Client: The target is the biopolymer transporter ExbD from Sphingomonas: MKKTLLTSAALGLMAGPVAAAEAPLMIGVTMTGEAAAQVAIDGDQFVLPDEQERMSAALQALPDKSRPVTIAVLGKVAAPYRVIGGILYLTQSAGFTQITVLNEPPAG

My starting design is a 76-residue minibinder: QNSSSKRSNLTPEEKFKNKFREPGKVIEDQEMFLEYLLARGGITFHPDKKQIRELKRNMKKSPELARLYREVKKAQ

The two are predicted to dock like this:
């Protein structure tokens, strides 16, 4: 029940479900400091950079690496390129191949 | 010192592994990130409005950044 995703109405559009597509894996990023962030992956939370290895292991344990992934910034502060790049690196290193990064905070 | 300088022959992905823990200059981070997007493919990136404005400002200072940005937009 917690798989809130994002979509739905707000962004609208949708990529409509292509049948085989389950909801994308949602990775939410909230900046907590200049180079520190809290990352939520389907309800689990990780504090970066301190828990980087634990996050990497959790990503590696997820099945279906062809599943689309959306990395989205939450809150009103966009993440710096080095933080987004680090999260993207961990996600791709875990095997995911289709990634969208939305670094713009939600509108208003 | 010792093994001071690092290797700069790392792949774009490996550079970001180190960069997450070692801050760098903003323009350098922007260039490396855009290079990463081009090298990997399969990544769609939507920076926020403040980042776009800063990026455009820095593109005046760095022709390489401007080239990378155009290539990324073209590939998306």
């Amino acid at each position: 029940m917690k798989k809130t995703l994002l979509t739905s109405a707000a962004l609208g559009l949708m990529a409509g479900p292509v049948a085989a597509a389950e909801a994308p894996l949602m990775i939410g990023v909230t900046m907590t400091g200049e180079a520190a962030a809290q990352v939520a992956i389907d309800g689990d939370q990780f504090v970066l950079p301190d828990e980087q290895e634990r996050m990497s292991a959790a990503l590696q344990a997820l099945p279906d690496k062809s599943r689309p992934v959306t990395i989205a910034v939450l809150g009103k502060v966009a993440a710096p390129y080095r933080v987004i790049g680090g999260i993207l690196y961990l996600t791709q290193s875990a095997g995911f191949t289709q990634i969208t990064v939305l670094n713009e905070p939600p509108a208003g | 010192q010792n093994s001071s300088s690092k290797r700069s022959n790392l792949t774009p992905e490996e550079k970001f592994k180190n960069k997450f823990r070692e801050p760098g200059k903003v323009i350098e981070d922007q260039e490396m990130f855009l290079e990463y997007l081009l090298a990997r493919g399969g990544i769609t990136f939507h920076p926020d409005k403040k980042q776009i404005r800063e990026l455009k400002r820095n593109m005046k200072k760095s022709p390489e950044l401007a080239r990378l940005y155009r290539e990324v937009k073209k590939a998306q």

Where is the site?

Consultant: It spans the target's helix from Tyr81 to Gln92, its strand from Gln98 to Leu102, and nearby loops. All structures and outcomes here are computed predictions, not laboratory measurements.

Client: Should Phe33Arg+Arg40Met be avoided?

Consultant: Yes, predicted binding drops. The changes sit in the binder's second helix and the following loop. Neither this candidate nor the start docks reliably, so contacts cannot explain the result. The start remains the working design.

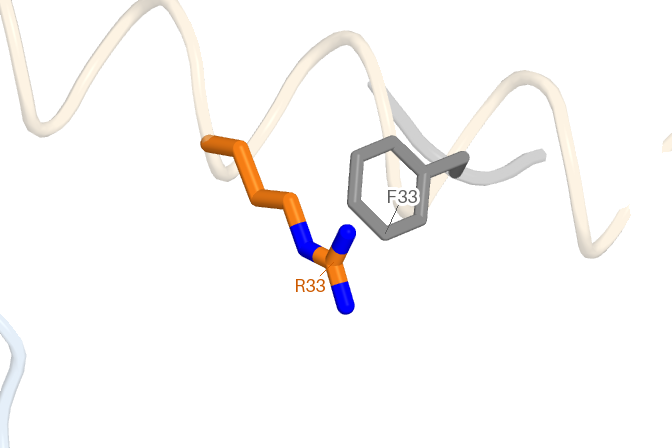
Phe33Arg has no target residue near enough to draw; close-ups show old side chains in gray, new ones in orange and target residues in blue. Dashes in these pictures mark polar contacts in a single prediction; some don't hold up in repeat predictions, and the text doesn't count them.

Client: What happens to binding when the binder carries Glu22Gly+Asp48Ser?

Consultant: Predicted binding improves greatly, and this becomes the working design. A definite pose appears, with two binder loops engaged: Gly22 makes a backbone hydrogen bond to target Arg82, and Ser48 rests against target Glu104. Glycine may permit a useful turn, and serine may relieve repulsion between acids, but their contributions cannot be separated.

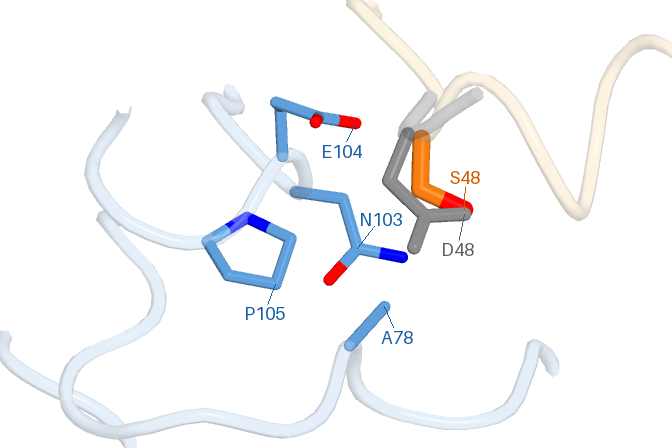
Asp48Ser is shown with target Ala78, Asn103, Glu104 and Pro105.

Client: Would you expect Gly22Met+Tyr36Leu to loosen the binder's hold?

Consultant: Yes, the modelled hold loosens. Binder Met22 loses the backbone bond to target Arg82. In the second helix, binder Tyr36 lies against target Leu88, Tyr89 and Gln92, hydrogen-bonding to the last; leucine, shorter and without a hydroxyl, reaches only target Gly85 and Leu88. Binder Arg40 also loses its bond to target Gln92.

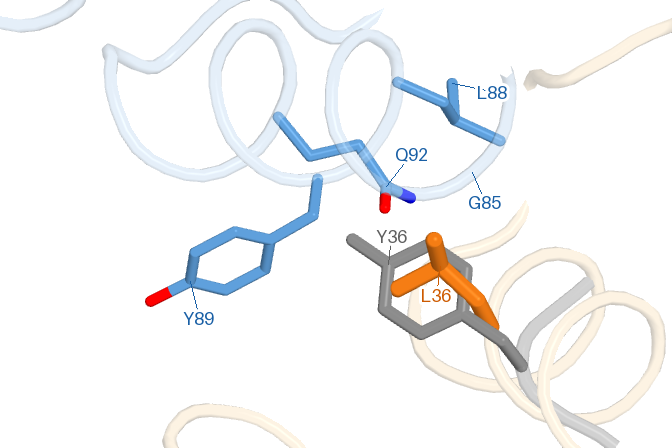
Tyr36Leu is shown with target Gly85, Leu88, Tyr89 and Gln92.

Client: Should Phe45Glu be avoided?

Consultant: Yes, predicted binding drops sharply. Phe45, on the binder's strand, sits against target Tyr81 and Val101, and with glutamate no reliable pose remains. Burying a charge on that hydrophobic patch is probably too costly.

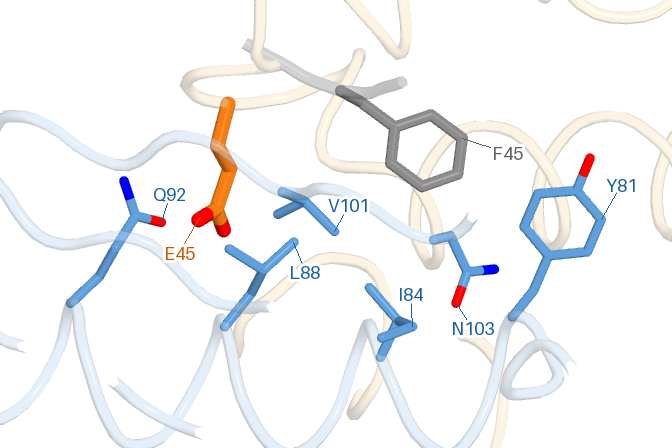
Phe45Glu is overlaid on the earlier pose, near target Tyr81, Ile84, Leu88 and Val101.

Client: What happens with Lys19Asp+Pro47Leu?

Consultant: Binding is predicted to deteriorate. In the binder's first helix, Asp19 forms a salt bridge with target Arg82, which lysine only grazes. Binder loop position 47 trades a faint contact with target Asn103 for packing on target Tyr81. However, binder Phe33 leaves target Ile84 and Leu88, and binder Phe45 leaves target Tyr81. That lost aromatic packing may outweigh the gains.

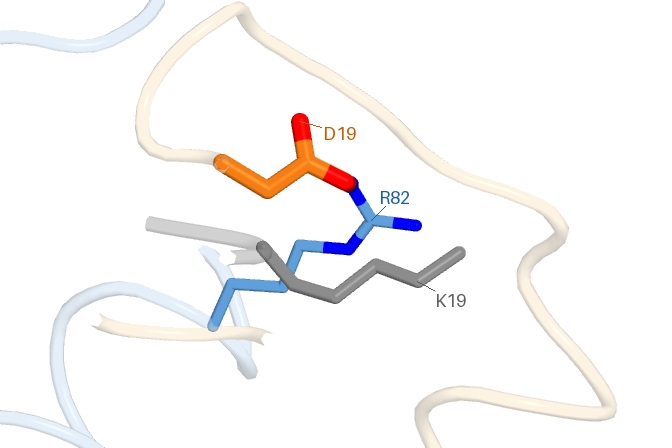
Lys19Asp is shown with target Arg82, the old binder overlaid on the new pose.

Client: Would you expect Phe45Tyr+His46Phe to loosen the hold?

Consultant: Yes, the predicted hold loosens greatly. On the binder's strand, Tyr45 keeps phenylalanine's contacts and adds a hydrogen bond to target Asn103. Binder Phe46 keeps the backbone bonds to target Val101 and Asn103, while its packing shifts from target Val101 and Leu102 to Thr100 and Leu102. These modest differences do not explain so large a loss.

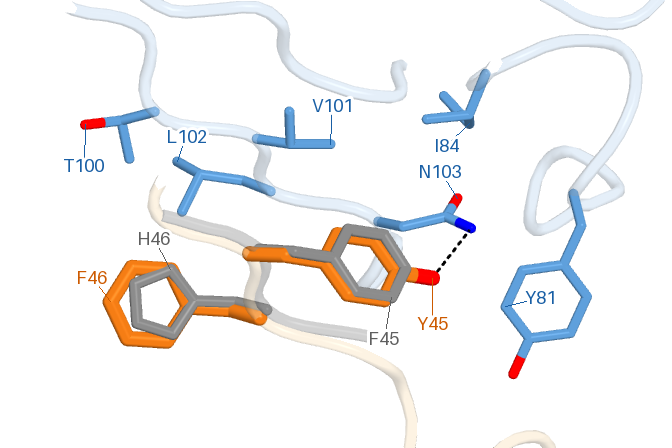
Phe45Tyr+His46Phe is shown with target Tyr81, Ile84 and Thr100 through Asn103.

Client: Should Ile43Tyr+His46Phe be avoided?

Consultant: Yes, computed binding falls steeply. On the binder's strand, Tyr43 keeps isoleucine's contacts with target Leu88 and Gln92 and adds Ile99. But binder Gly42 loses its backbone bond to target Ile99, and binder Tyr36 stops packing on target Gln92, suggesting crowding. Binder Phe46 shifts as before; it is suspect in both candidates, though never tested alone.

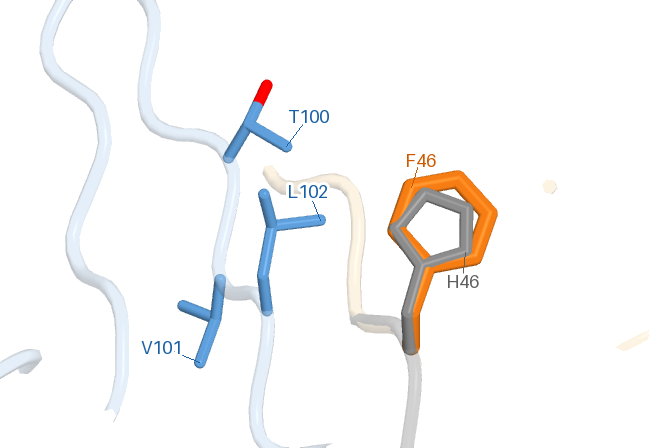
His46Phe is shown with target Thr100, Val101 and Leu102.

Client: What happens when the binder carries Phe20Thr+Ser48Thr?

Consultant: Predicted binding deteriorates severely, and the pose becomes uncertain. In the working design, first-helix Phe20 covers target Gly86, and binder Ser48 meets target Glu104. Threonine may be too small to replace the ring, or its branch may fit the loop poorly.

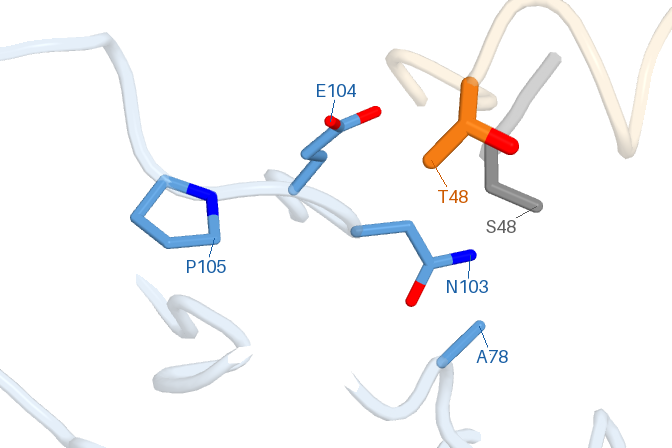
Ser48Thr is shown with target Ala78, Asn103, Glu104 and Pro105.

Client: Would you expect Phe16Tyr+Gln51Ile to loosen the hold?

Consultant: Yes, it loosens in the model. Position 16, in the binder's first helix, extends its contact from target Gly85 to Gly86 and Tyr89. But the binder's third-helix Gln51 hydrogen-bonds to target Asn103 and the Ala79 backbone, and packs against Tyr81; isoleucine cannot make those bonds and only brushes the surface. Binder Phe45 also leaves target Tyr81, and binder Lys49 loses its backbone bond to target Glu104.

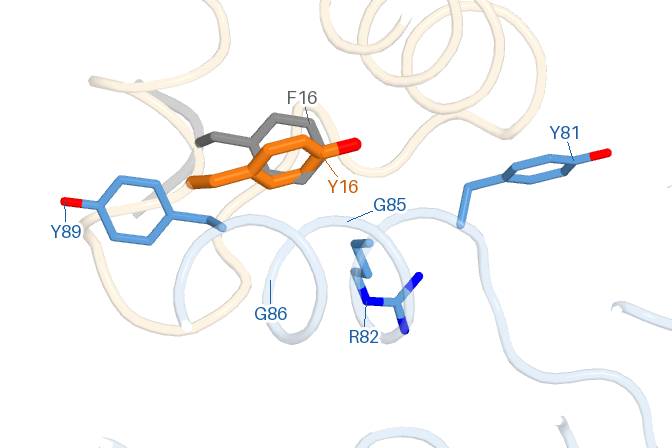
Phe16Tyr is shown with target Gly85, Gly86 and Tyr89.

Client: Should Gln51Tyr be avoided?

Consultant: Yes, predicted binding drops heavily, leaving no dependable pose. This isolates binder position 51: a bulky ring probably cannot replace the slim amide bridging target Ala79 and Asn103. The working design still carries only Glu22Gly+Asp48Ser.

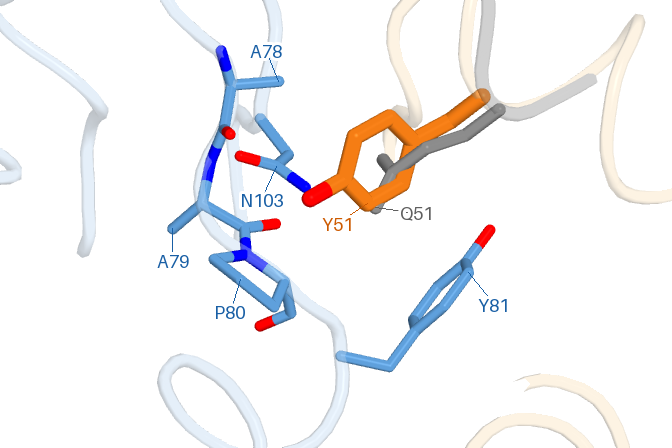
Gln51Tyr is shown with target Ala79, Tyr81 and Asn103.

Client: What happens with Lys15Tyr?

Consultant: Binding is predicted to improve, and the change joins the working design. Lysine at this first-helix position makes no lasting target contact. Tyrosine lightly touches target Arg82, and binder Phe16 now packs against that arginine too. Removing a nearby positive charge may help the helix settle there.

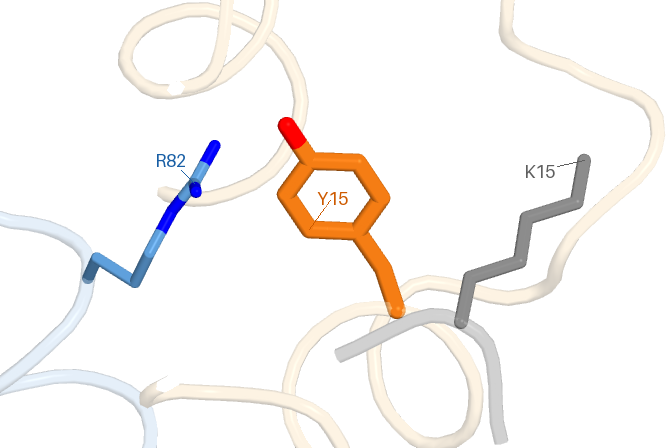
Lys15Tyr is shown with target Arg82.

Client: Would you expect Lys19Ala to loosen the hold?

Consultant: No, the predicted hold is about unchanged, so the working design stays. Binder Lys19 now lies against target Arg82; alanine keeps that contact and adds a backbone hydrogen bond to it. The long side chain seems dispensable.

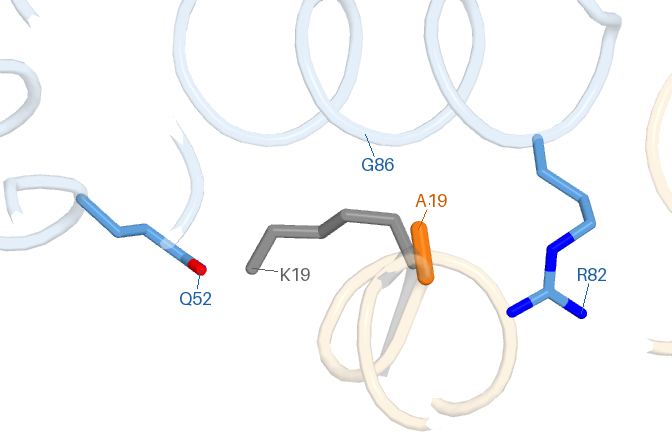
Lys19Ala is shown with target Gln52, Arg82 and Gly86.

Client: Should Gly42Thr be avoided?

Consultant: Not necessarily; it is predicted to be neutral, though it is not carried forward. Just before the binder's strand, threonine keeps glycine's backbone pairing with target Ile99 and adds a hydrogen bond to the target's Thr97 backbone. Binder His46 loses its packing on target Val101, perhaps offsetting that.

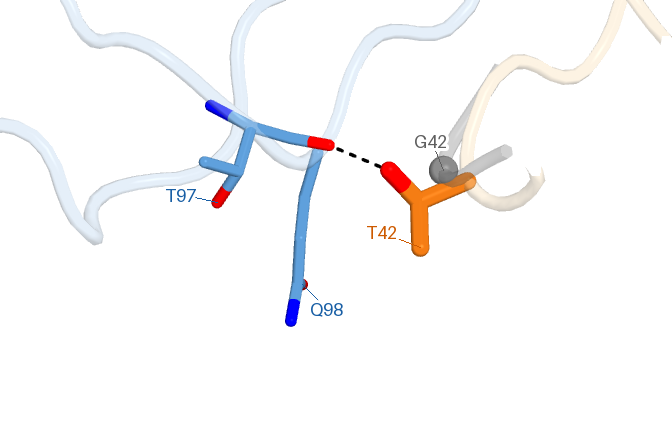
Gly42Thr is shown with target Thr97 and Gln98.

Client: What happens when the binder carries Pro23Gly?

Consultant: Predicted binding stays level, so proline remains. This loop proline only skims target Arg82, whereas glycine makes backbone hydrogen bonds to target Glu34 and Arg82. Binder Lys17 gains one to target Gln52. The cost of ordering a more flexible loop may cancel those gains.

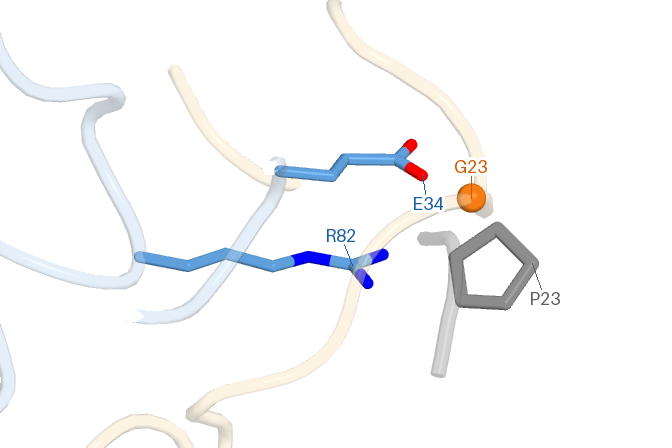
Pro23Gly is shown with target Glu34 and Arg82.

Client: Would you expect Lys19Ala+Arg40His to loosen the hold?

Consultant: No, the modelled hold tightens, and both changes enter the working design. Binder Ala19 again adds a backbone bond to target Arg82. In the binder's loop, His40 touches and hydrogen-bonds to target Gln92, just as arginine does. Since Lys19Ala alone is neutral, the gain likely comes from histidine or the combination, though the contacts do not show why.

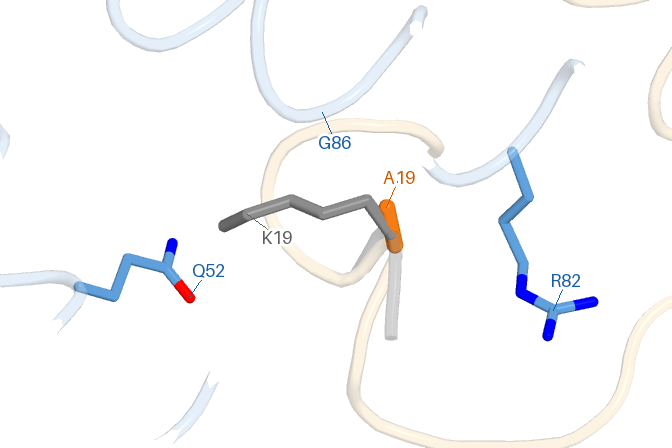
Lys19Ala is shown in this candidate with target Gln52, Arg82 and Gly86.

Client: Should Phe20Met+Gly41Pro be avoided?

Consultant: No, it boosts predicted binding, and both changes are kept. Binder Phe20 by now touches target Leu48, Pro49, Val83 and Gly86; methionine keeps the first three and exchanges Gly86 for Ala36. Binder Lys17 gains a backbone bond to target Gln52, and binder Arg21 engages target Pro49. In the loop, binder Pro41 gives up glycine's faint contacts with target Gln92 and Thr97. Binder His40 loses its bond to target Gln92, and binder Thr44 its packing on target Thr100. Flexible methionine may seat the first helix better, or proline may steady the loop.

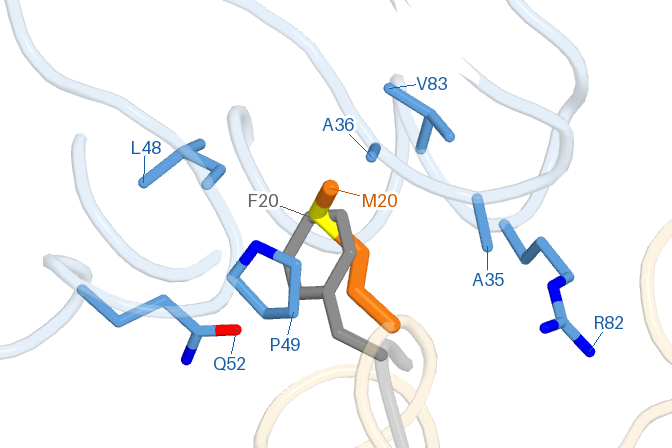
Phe20Met is shown with target Ala36, Leu48, Pro49 and Val83.

Client: Which design is best overall?

Consultant: The one carrying Lys15Tyr+Lys19Ala+Phe20Met+Glu22Gly+Arg40His+Gly41Pro+Asp48Ser, which has a confidently modelled interface and is predicted to bind far better than the start.

Its sequence is: QNSSSKRSNLTPEEYFKNAMRGPGKVIEDQEMFLEYLLAHPGITFHPSKKQIRELKRNMKKSPELARLYREVKKAQ

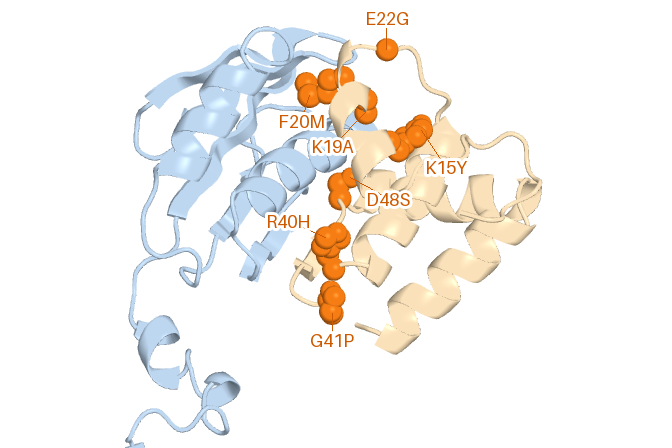
The final complex shows the target in pale blue, the binder in pale orange, and side chains differing from the start as orange spheres.

Client: So what does this target want from a binder?

Consultant: The predictions favor backbone pairing of binder Gly42, Thr44 and His46 with target Ile99, Val101 and Asn103. Beside that strand, hydrophobic binder side chains cover the target's helix: Phe16, Phe33, Ile43, Phe45 and Tyr36, which also hydrogen-bonds to target Gln92.

On the binder, they also favor a sizeable nonpolar residue at 20, glutamine's amide at 51, small serine at 48, and histidine and proline at 40 and 41. Near target Arg82, they favor uncharged binder residues: Tyr15, Ala19 and Gly22. Several of these preferences rest on paired changes.

They argue against an acid at binder position 45, a ring at 51 and, with less certain blame, bulkier aromatics along the strand. An added salt bridge or hydrogen bond does not ensure better predicted binding, especially when existing packing is lost.